Researcher: The target is a plasmid stabilization protein from Agrococcus.

Target sequence: MTLSDWSEHPAARAELLAAADRLPIDVASMLIDAAERAVEDVLAHPDAWPALSTAETNATIRRRTIRPFRMGVVYVVADQRVRVLAYAHERREPGYWASRIEDST

Starting binder: MSKKTHLFAVRKVILKKMIGRNNENIDELLKEAISLLEEIIEEEDDERRRELSKRLLEVLEKALEELERDGEISEKAFKKLKRYYDRFKKMVQ

Here is the predicted structure of the unmutated complex.
């Protein structure tokens, strides 16, 4: 299944912006390119990426790695749309994005 | 929210990092590009958004010409802006 409709939570956008802003221009450009490729991977194969364990929702939450950065695209699929909940660094508390699931799409 | 504008909103960070590292003409063009990008992100009308996108392409082209003409500006700066321009042009075509 390939999807083309997606959105991102404003807090997720803020996370990627903050991460890119802290980096030198060359590395920031590489991060943004890698994040774009990860989102494209999610859209091309929404069900292919590892599901995360969470007790906070009955929605299946998945994560696609943003290589080589220690970040991932955390997302759900609803109504044939990808909803990006976070661009999460590995060191962040697992599940910190869970409240974003209930926000309006 | 259009998928086309989400990651380009974050890409404005690249333009911001270039300001102050170039001559004043290029810095003014980069500031104009950032302003246009902010308008594109918030524009809900497809036709107006396309119009703004054409304007952004023109501003980026002028900035690339200025970088090339100056000769003192780092080849790295030109390469980064060229890459940004090429990706944006592909997205709006």
């Amino acid at each position: 299944m390939t999807l083309s409709d997606w959105s991102e939570h404003p807090a997720a956008r803020a996370e990627l912006l903050a991460a890119a802003d802290r980096l030198p221009i060359d590395v920031a450009s590489m991060l943004i390119d890698a994040a774009e490729r990860a989102v494209e991977d999610v859209l091309a194969h929404p069900d292919a990426w590892p599901a995360l364990s969470t007790a906070e929702t009955n929605a299946t939450i998945r994560r696609r790695t943003i290589r080589p950065f220690r970040m991932g695209v955390v997302y759900v699929v609803a109504d044939q749309r990808v909803r990006v909940l976070a661009y999460a660094h590995e060191r962040r508390e697992p599940g910190y994005w869970a409240s974003r699931i209930e926000d309006s799409t | 929210m259009s998928k086309k504008t989400h990651l380009f909103a974050v890409r404005k960070v690249i333009l911001k990092k270039m300001i102050g590292r170039n001559n004043e003409n290029i810095d003014e063009l980069l500031k104009e590009a950032i302003s246009l990008l902010e308008e594109i992100i918030e524009e809900e009308d497809d036709e107006r958004r396309r119009e703004l996108s054409k304007r952004l392409l023109e501003v980026l082209e002028k900035a690339l010409e200025e970088l090339e003409r100056d000769g003192e500006i780092s080849e790295k700066a030109f390469k980064k802006l060229k890459r940004y321009y090429d990706r944006f042009k592909k997205m709006v075509q």

Modeller: All structures and changes in binding discussed here are computed, not measured.

Researcher: The first design combines A9G and R87Y. Binder A9 grazes target R13, and binder R87 forms salt bridges with target D33 and E36. Is the pair positive, negative or null for affinity?

Modeller: Negative, the predictions suggest, so the starting binder stays the running best. No reliable pose emerges. Glycine may loosen helix 1, and tyrosine lacks arginine's charge, but their effects can't be separated.

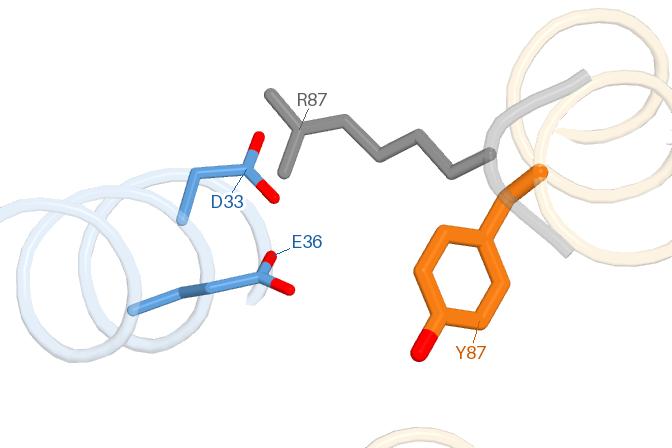
R87Y near target D33 and E36, with the old side chain gray, the new one orange and target residues blue. Throughout, dashed lines are the polar contacts of just the one model drawn; the text follows the consensus of the predictions, so the two can differ.

Researcher: Binder L7, in helix 1, rests against target E36. Does L7P make a better or a worse binder?

Modeller: A far better one, as predicted, and it becomes the running best. Proline only brushes target E36, while binder H6 gains a hydrogen bond to target E8. Proline is often tolerated near a helix's start and may settle this end, though the contacts hardly explain so large a gain.

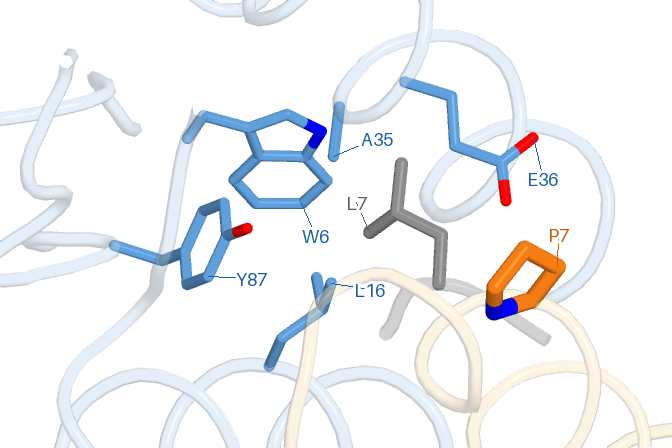
L7P with target W6, L16 and E36.

Researcher: Binder V10 lies against target L17 and I32. Good or bad for binding: V10L?

Modeller: Very bad, by prediction, so valine stays. Leucine touches target L16 and I32 instead. The larger side chain may fit this hydrophobic patch awkwardly in the present design.

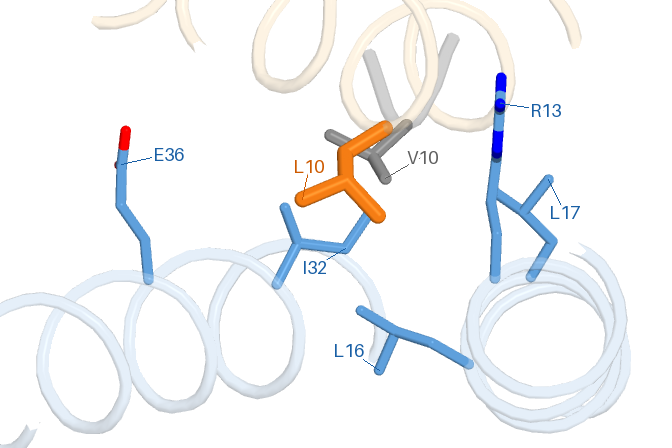
V10L with target L16, L17 and I32.

Researcher: Binder K3 contacts target S4, D5 and W6, while binder H6 leans on target W6 and hydrogen-bonds to E8. Would the K3R, H6Y variant bind weaker or stronger than the running best?

Modeller: Weaker is the prediction, and neither edit is kept. Arginine lacks lysine's salt bridge to target D5. Tyrosine reaches target E36 and Y87 but gives up the hydrogen bond to E8. Either loss could matter.

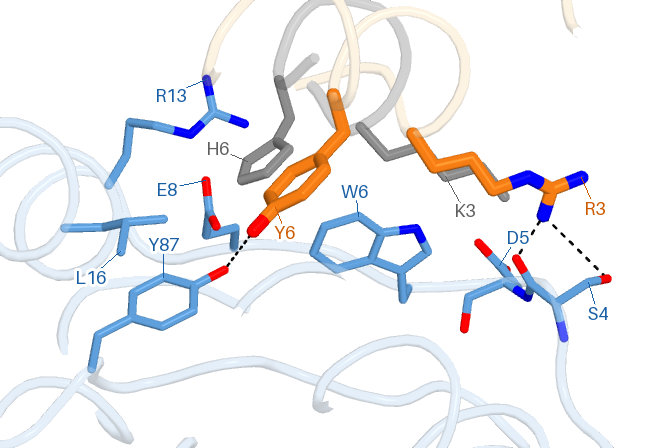
K3R and H6Y with target D5, W6, E8 and Y87.

Researcher: Now V10L comes with R21K. Binder V10 still meets target L17 and I32, and R21, in a binder loop, has no lasting target contact. Would this variant outcompete the running best?

Modeller: No, it is predicted to lose badly, with no dependable pose, and is dropped. V10L already fares poorly alone on this background, so R21K needn't be responsible.

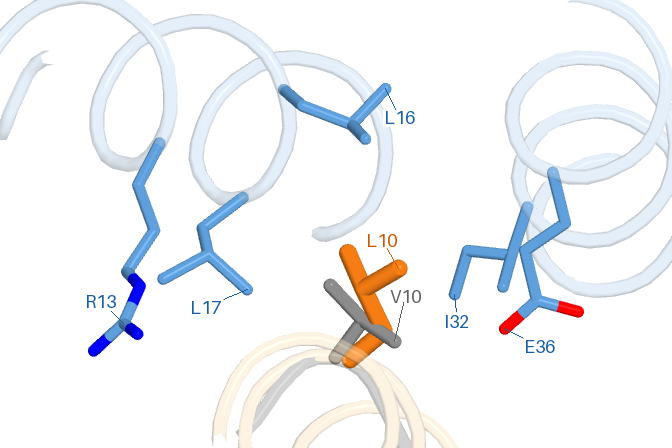
V10L with target L16, L17 and I32.

Researcher: M1, at the binder's tip, touches target R13. How does M1W rate for affinity?

Modeller: Strongly positive in the predictions, making it the running best. Tryptophan spreads over target S7, E8, H9, R83, L85, D103 and T105, with hydrogen bonds to the T105 backbone. Its broad ring may help seat the tip in this particular design.

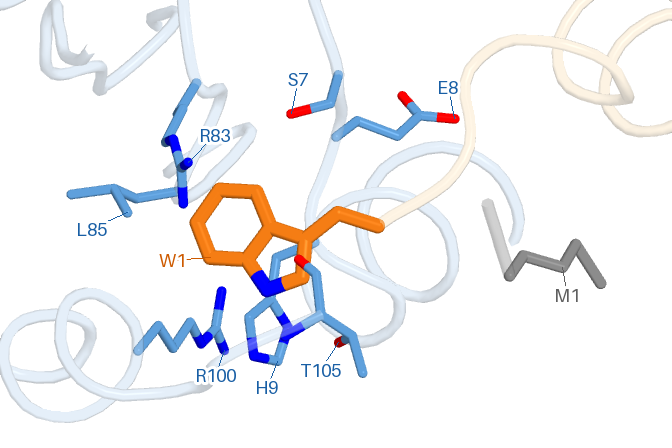
M1W with target E8, H9, L85 and T105, the old binder laid onto the new pose.

Researcher: Binder K3 forms a salt bridge with target D5 and touches W6; binder A9 sits against target R13 and L17. Better or worse with K3D and A9E?

Modeller: Much worse, as modelled, so both are discarded. Aspartate puts a negative charge beside target D5, which probably repels it. Glutamate keeps alanine's neighbours, but binder S2 and T5 lose their hydrogen bonds to target R13. Both edits could contribute.

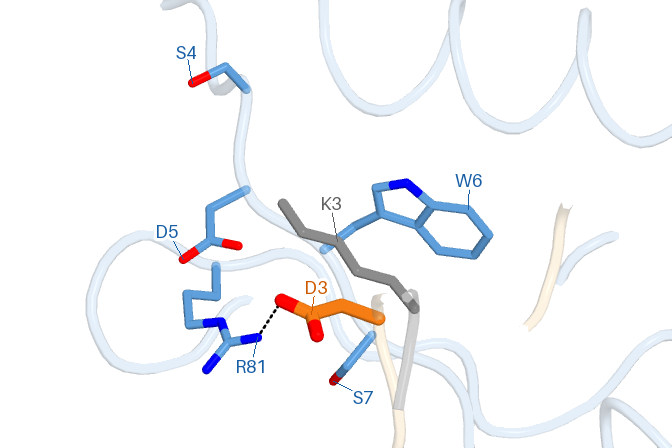
K3D with target S4, D5 and W6.

Researcher: Binder K3 has those same contacts, and Y84, in binder helix 4, just reaches target S29. Good or bad: K3H with Y84Q?

Modeller: Good, by prediction, and the pair joins the running best. Histidine gives up the salt bridge but stays against target W6 and hydrogen-bonds to its backbone. Glutamine hydrogen-bonds to target S29. Both seem suited to their polar partners, though neither can be credited alone.

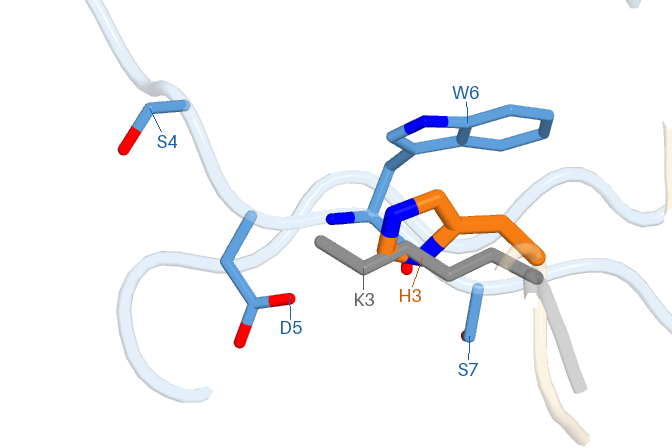
K3H with target D5, W6 and S7.

Researcher: Binder V10 now touches target L16, L17 and I32. Would V10L bind weaker or stronger on this background?

Modeller: Probably neither; they are predicted to be roughly equal, and valine stays. Leucine keeps all those neighbours. Its earlier penalty apparently depends on the rest of the binder, perhaps on how helix 1 is seated.

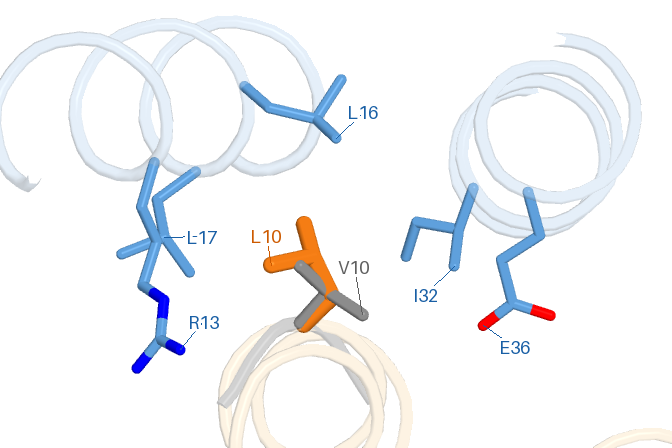
V10L with target L16, L17 and I32.

Researcher: Binder H6 touches target W6 and hydrogen-bonds to E8. Binder K80 touches target I25 and pairs with D26. Would H6Y with K80Y outcompete the running best?

Modeller: No, it is expected to lose by a wide margin and is set aside. Binder Y6 extends to target L16 and E36 without the E8 hydrogen bond. Binder Y80 lies against target I25 and D26 without a salt bridge. This design can't show which matters more.

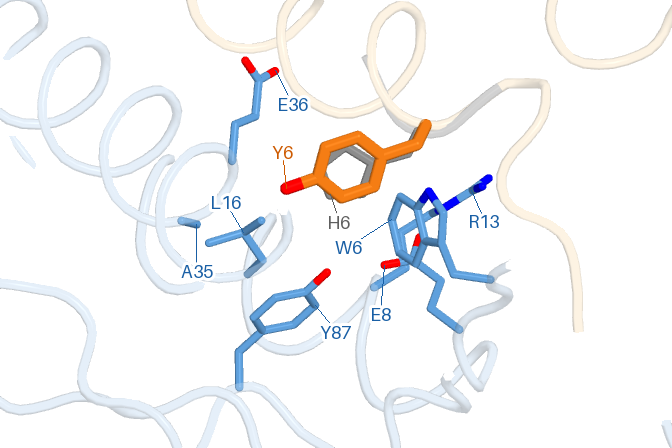
H6Y with target W6, E8, L16 and E36.

Researcher: I41, in binder helix 2, makes no regular contact with the target. Is I41F positive, negative or null?

Modeller: Strongly negative, according to the predictions, so isoleucine stays. Phenylalanine reaches target R13, but binder S2 loses its backbone hydrogen bond to that arginine. The ring may disturb an existing arrangement or the binder's own packing.

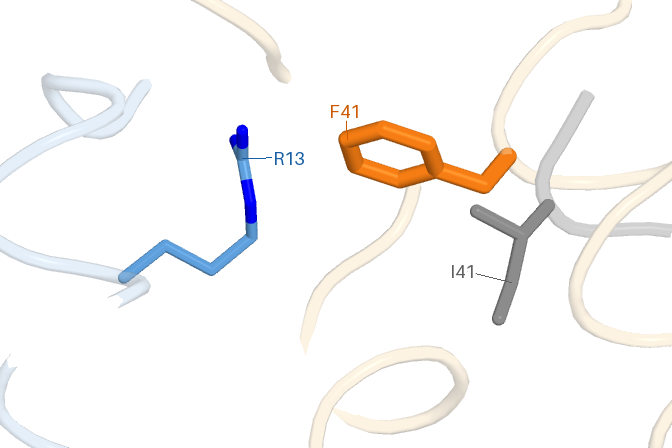
I41F with target R13.

Researcher: Take H6Y alone, replacing the histidine that meets target W6 and E8. A better or a worse binder?

Modeller: A far worse one, as computed, and histidine stays. Tyrosine again reaches target L16 and E36 and forfeits the E8 hydrogen bond, while binder W1 loses target P10 and D103. The compact histidine probably fits better. This edit could account for the K80Y pair's decline by itself.

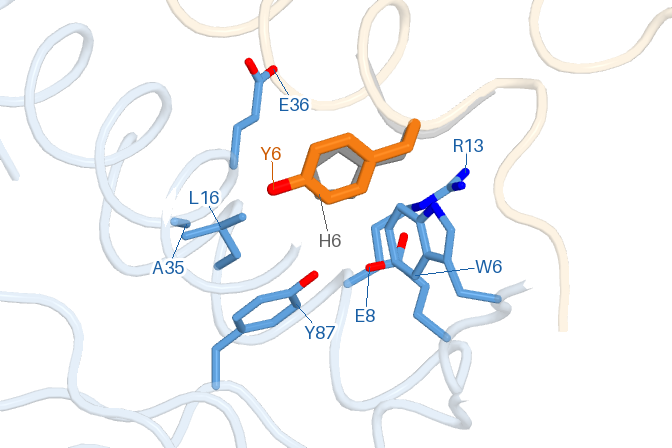
H6Y with target W6, E8, L16 and E36.

Researcher: Binder Q84 hydrogen-bonds to target S29. Good or bad: Q84F?

Modeller: Very bad in the predictions, so it isn't kept. Phenylalanine can't make that bond and finds no stable target contact, and binder H3 comes away from target W6. A wholly nonpolar ring may suit this spot poorly, though the distant change has no obvious explanation.

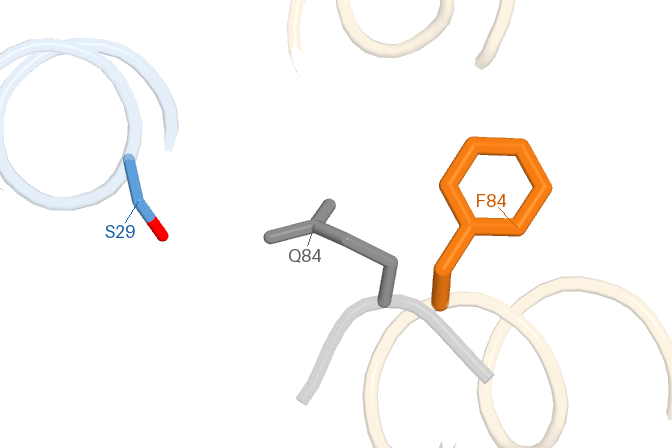
Q84F with target S29.

Researcher: Binder R83 hydrogen-bonds to target S29 and forms a salt bridge with D33. Weaker or stronger with R83K?

Modeller: About equal, as predicted, so arginine stays. Lysine makes both interactions, suggesting either positive side chain serves. Binder Q84 loses its bond to target S29 at no evident cost, so that bond alone is unlikely to explain the Q84F result.

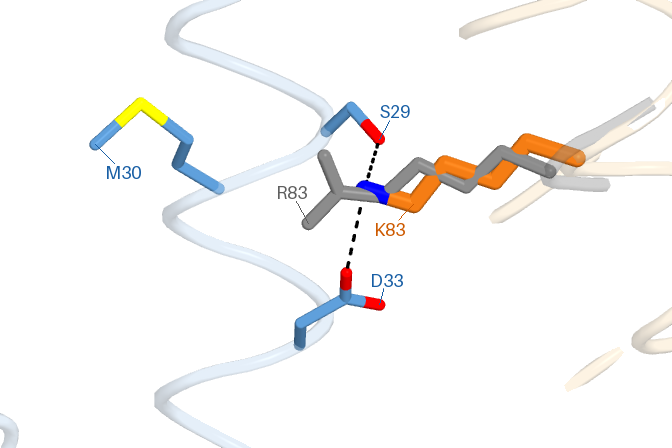
R83K with target S29, M30 and D33.

Researcher: Binder I14 nestles among target I25, A28, S29 and I32. Would I14Y outcompete the running best?

Modeller: No, it is predicted to fall far behind, and isoleucine stays. Tyrosine keeps target I25 and S29 but loses A28 and I32. Its long ring probably can't settle into this mostly hydrophobic hollow.

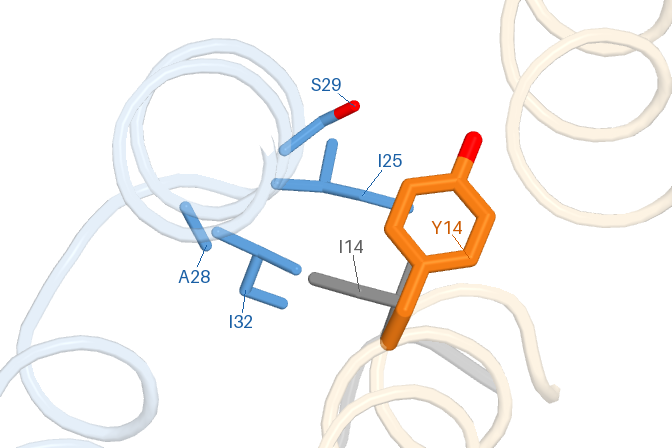
I14Y with target I25, A28, S29 and I32.

Researcher: Binder W1 covers target S7 through P10, plus R83, L85, R100, D103 and T105. How does the reversion W1M rate?

Modeller: Null, the predictions suggest, and tryptophan stays. Methionine touches target P10 and R13 and makes a backbone hydrogen bond with E8. Despite its earlier benefit, tryptophan seems dispensable here, perhaps because H3 and Q84 now help hold the binder in place.

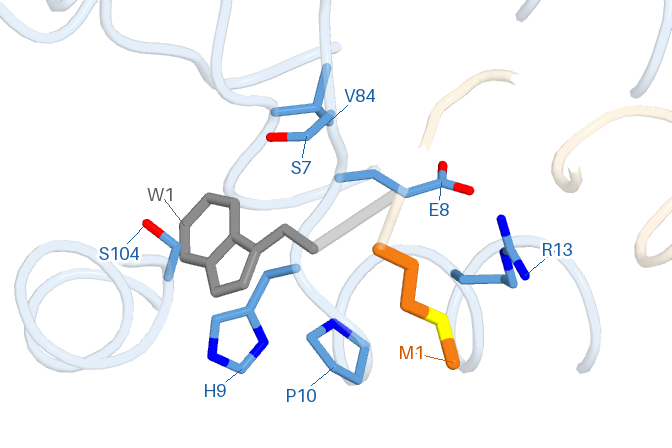
W1M with target E8, P10 and R13.

Researcher: Binder H6 meets target W6 and E8, while binder I41 has no consistent target partner. Better or worse with H6Y and I41F together?

Modeller: Far worse, as modelled, so neither is adopted. Tyrosine now holds no lasting target contact. Phenylalanine touches target R13, which again loses its bond to binder S2. Each edit is unfavorable alone, and neither rescues the other.

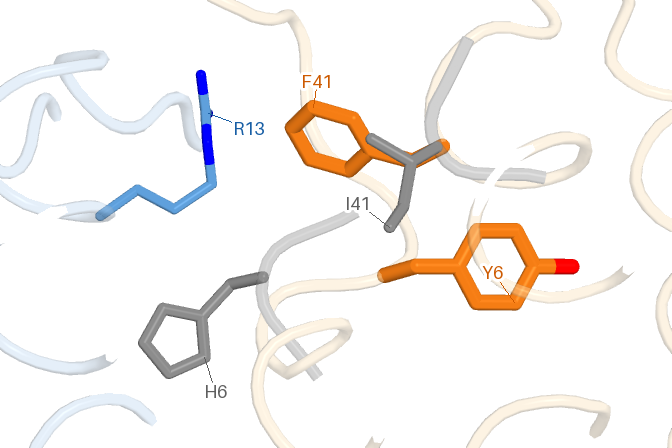
H6Y and I41F with target R13, the old binder laid onto the new pose.

Researcher: Binder I14 sits among target I25, A28, S29 and I32. Good or bad: I14P?

Modeller: Very bad, by prediction, with no trustworthy pose, so it is dropped. Unlike position 7, this site is well into helix 1, where proline probably breaks the backbone hydrogen bonding as well as removing isoleucine's packing.

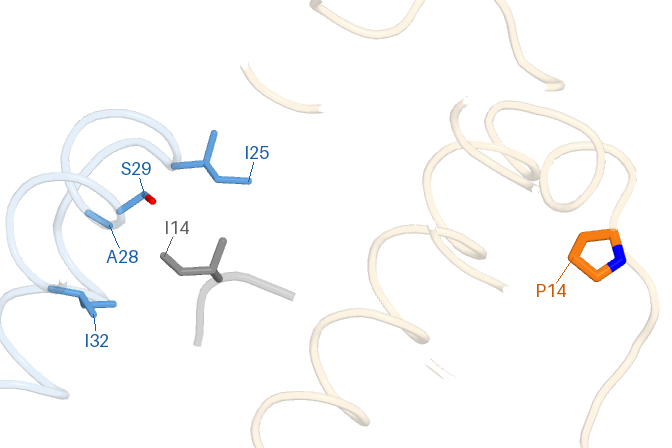
I14P with target I25, A28, S29 and I32, the variant laid onto the earlier design's pose.

Researcher: Binder K80 touches target I25 and forms a salt bridge with D26. Would K80E bind weaker or stronger?

Modeller: Probably neither; predicted binding is roughly equal, and lysine stays. Glutamate keeps target I25 and hydrogen-bonds to S29. The salt bridge may be worth little, or the new bond may compensate.

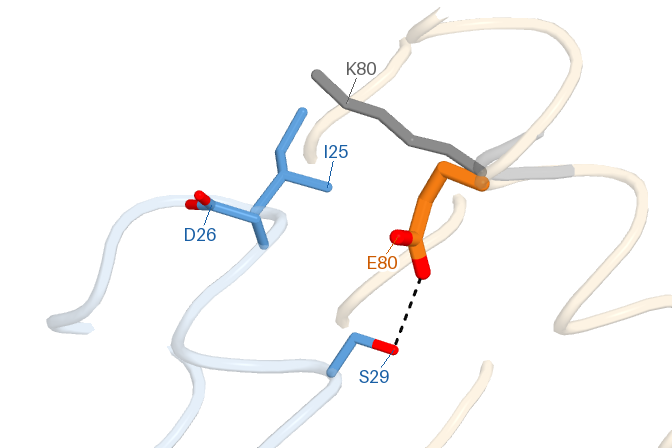
K80E with target I25, D26 and S29.

Researcher: Which design is best overall?

Modeller: The one carrying M1W, K3H, L7P and Y84Q. It has a confidently modelled interface and is predicted to bind far better than the start.

Final binder: WSHKTHPFAVRKVILKKMIGRNNENIDELLKEAISLLEEIIEEEDDERRRELSKRLLEVLEKALEELERDGEISEKAFKKLKRQYDRFKKMVQ

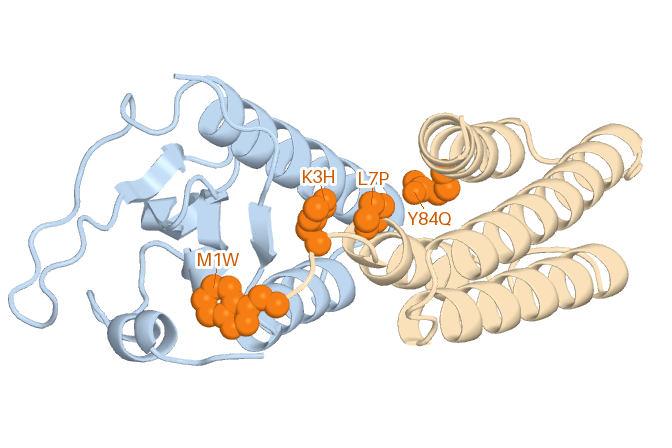
The final complex, with the target pale blue, the binder pale orange and side chains that differ from the start as orange spheres.

Researcher: What does this target want from a binder?

Modeller: The predictions favor an intact helix 1 with modest hydrophobic side chains against target L16, L17, I25, A28 and I32: isoleucine at binder position 14 and valine at 10, where leucine is tolerated only in context. Near that helix's start, they favor proline at 7 and histidine at 6, facing target W6 and E8. Tryptophan at binder position 1 helps initially, though methionine later does as well.

Histidine at binder position 3 and glutamine at 84 are favored as a pair. Binder R11, R83 and R87 supply positive charge to the acidic patch of target D33 and E36. Lysine also serves at binder position 83, and 80 tolerates charge reversal.

The predictions argue against tyrosine at binder positions 6 and 14, phenylalanine at 41 and 84, proline at 14, and probably a negative charge beside target D5. Reaching more target residues isn't enough, especially when existing contacts are disturbed.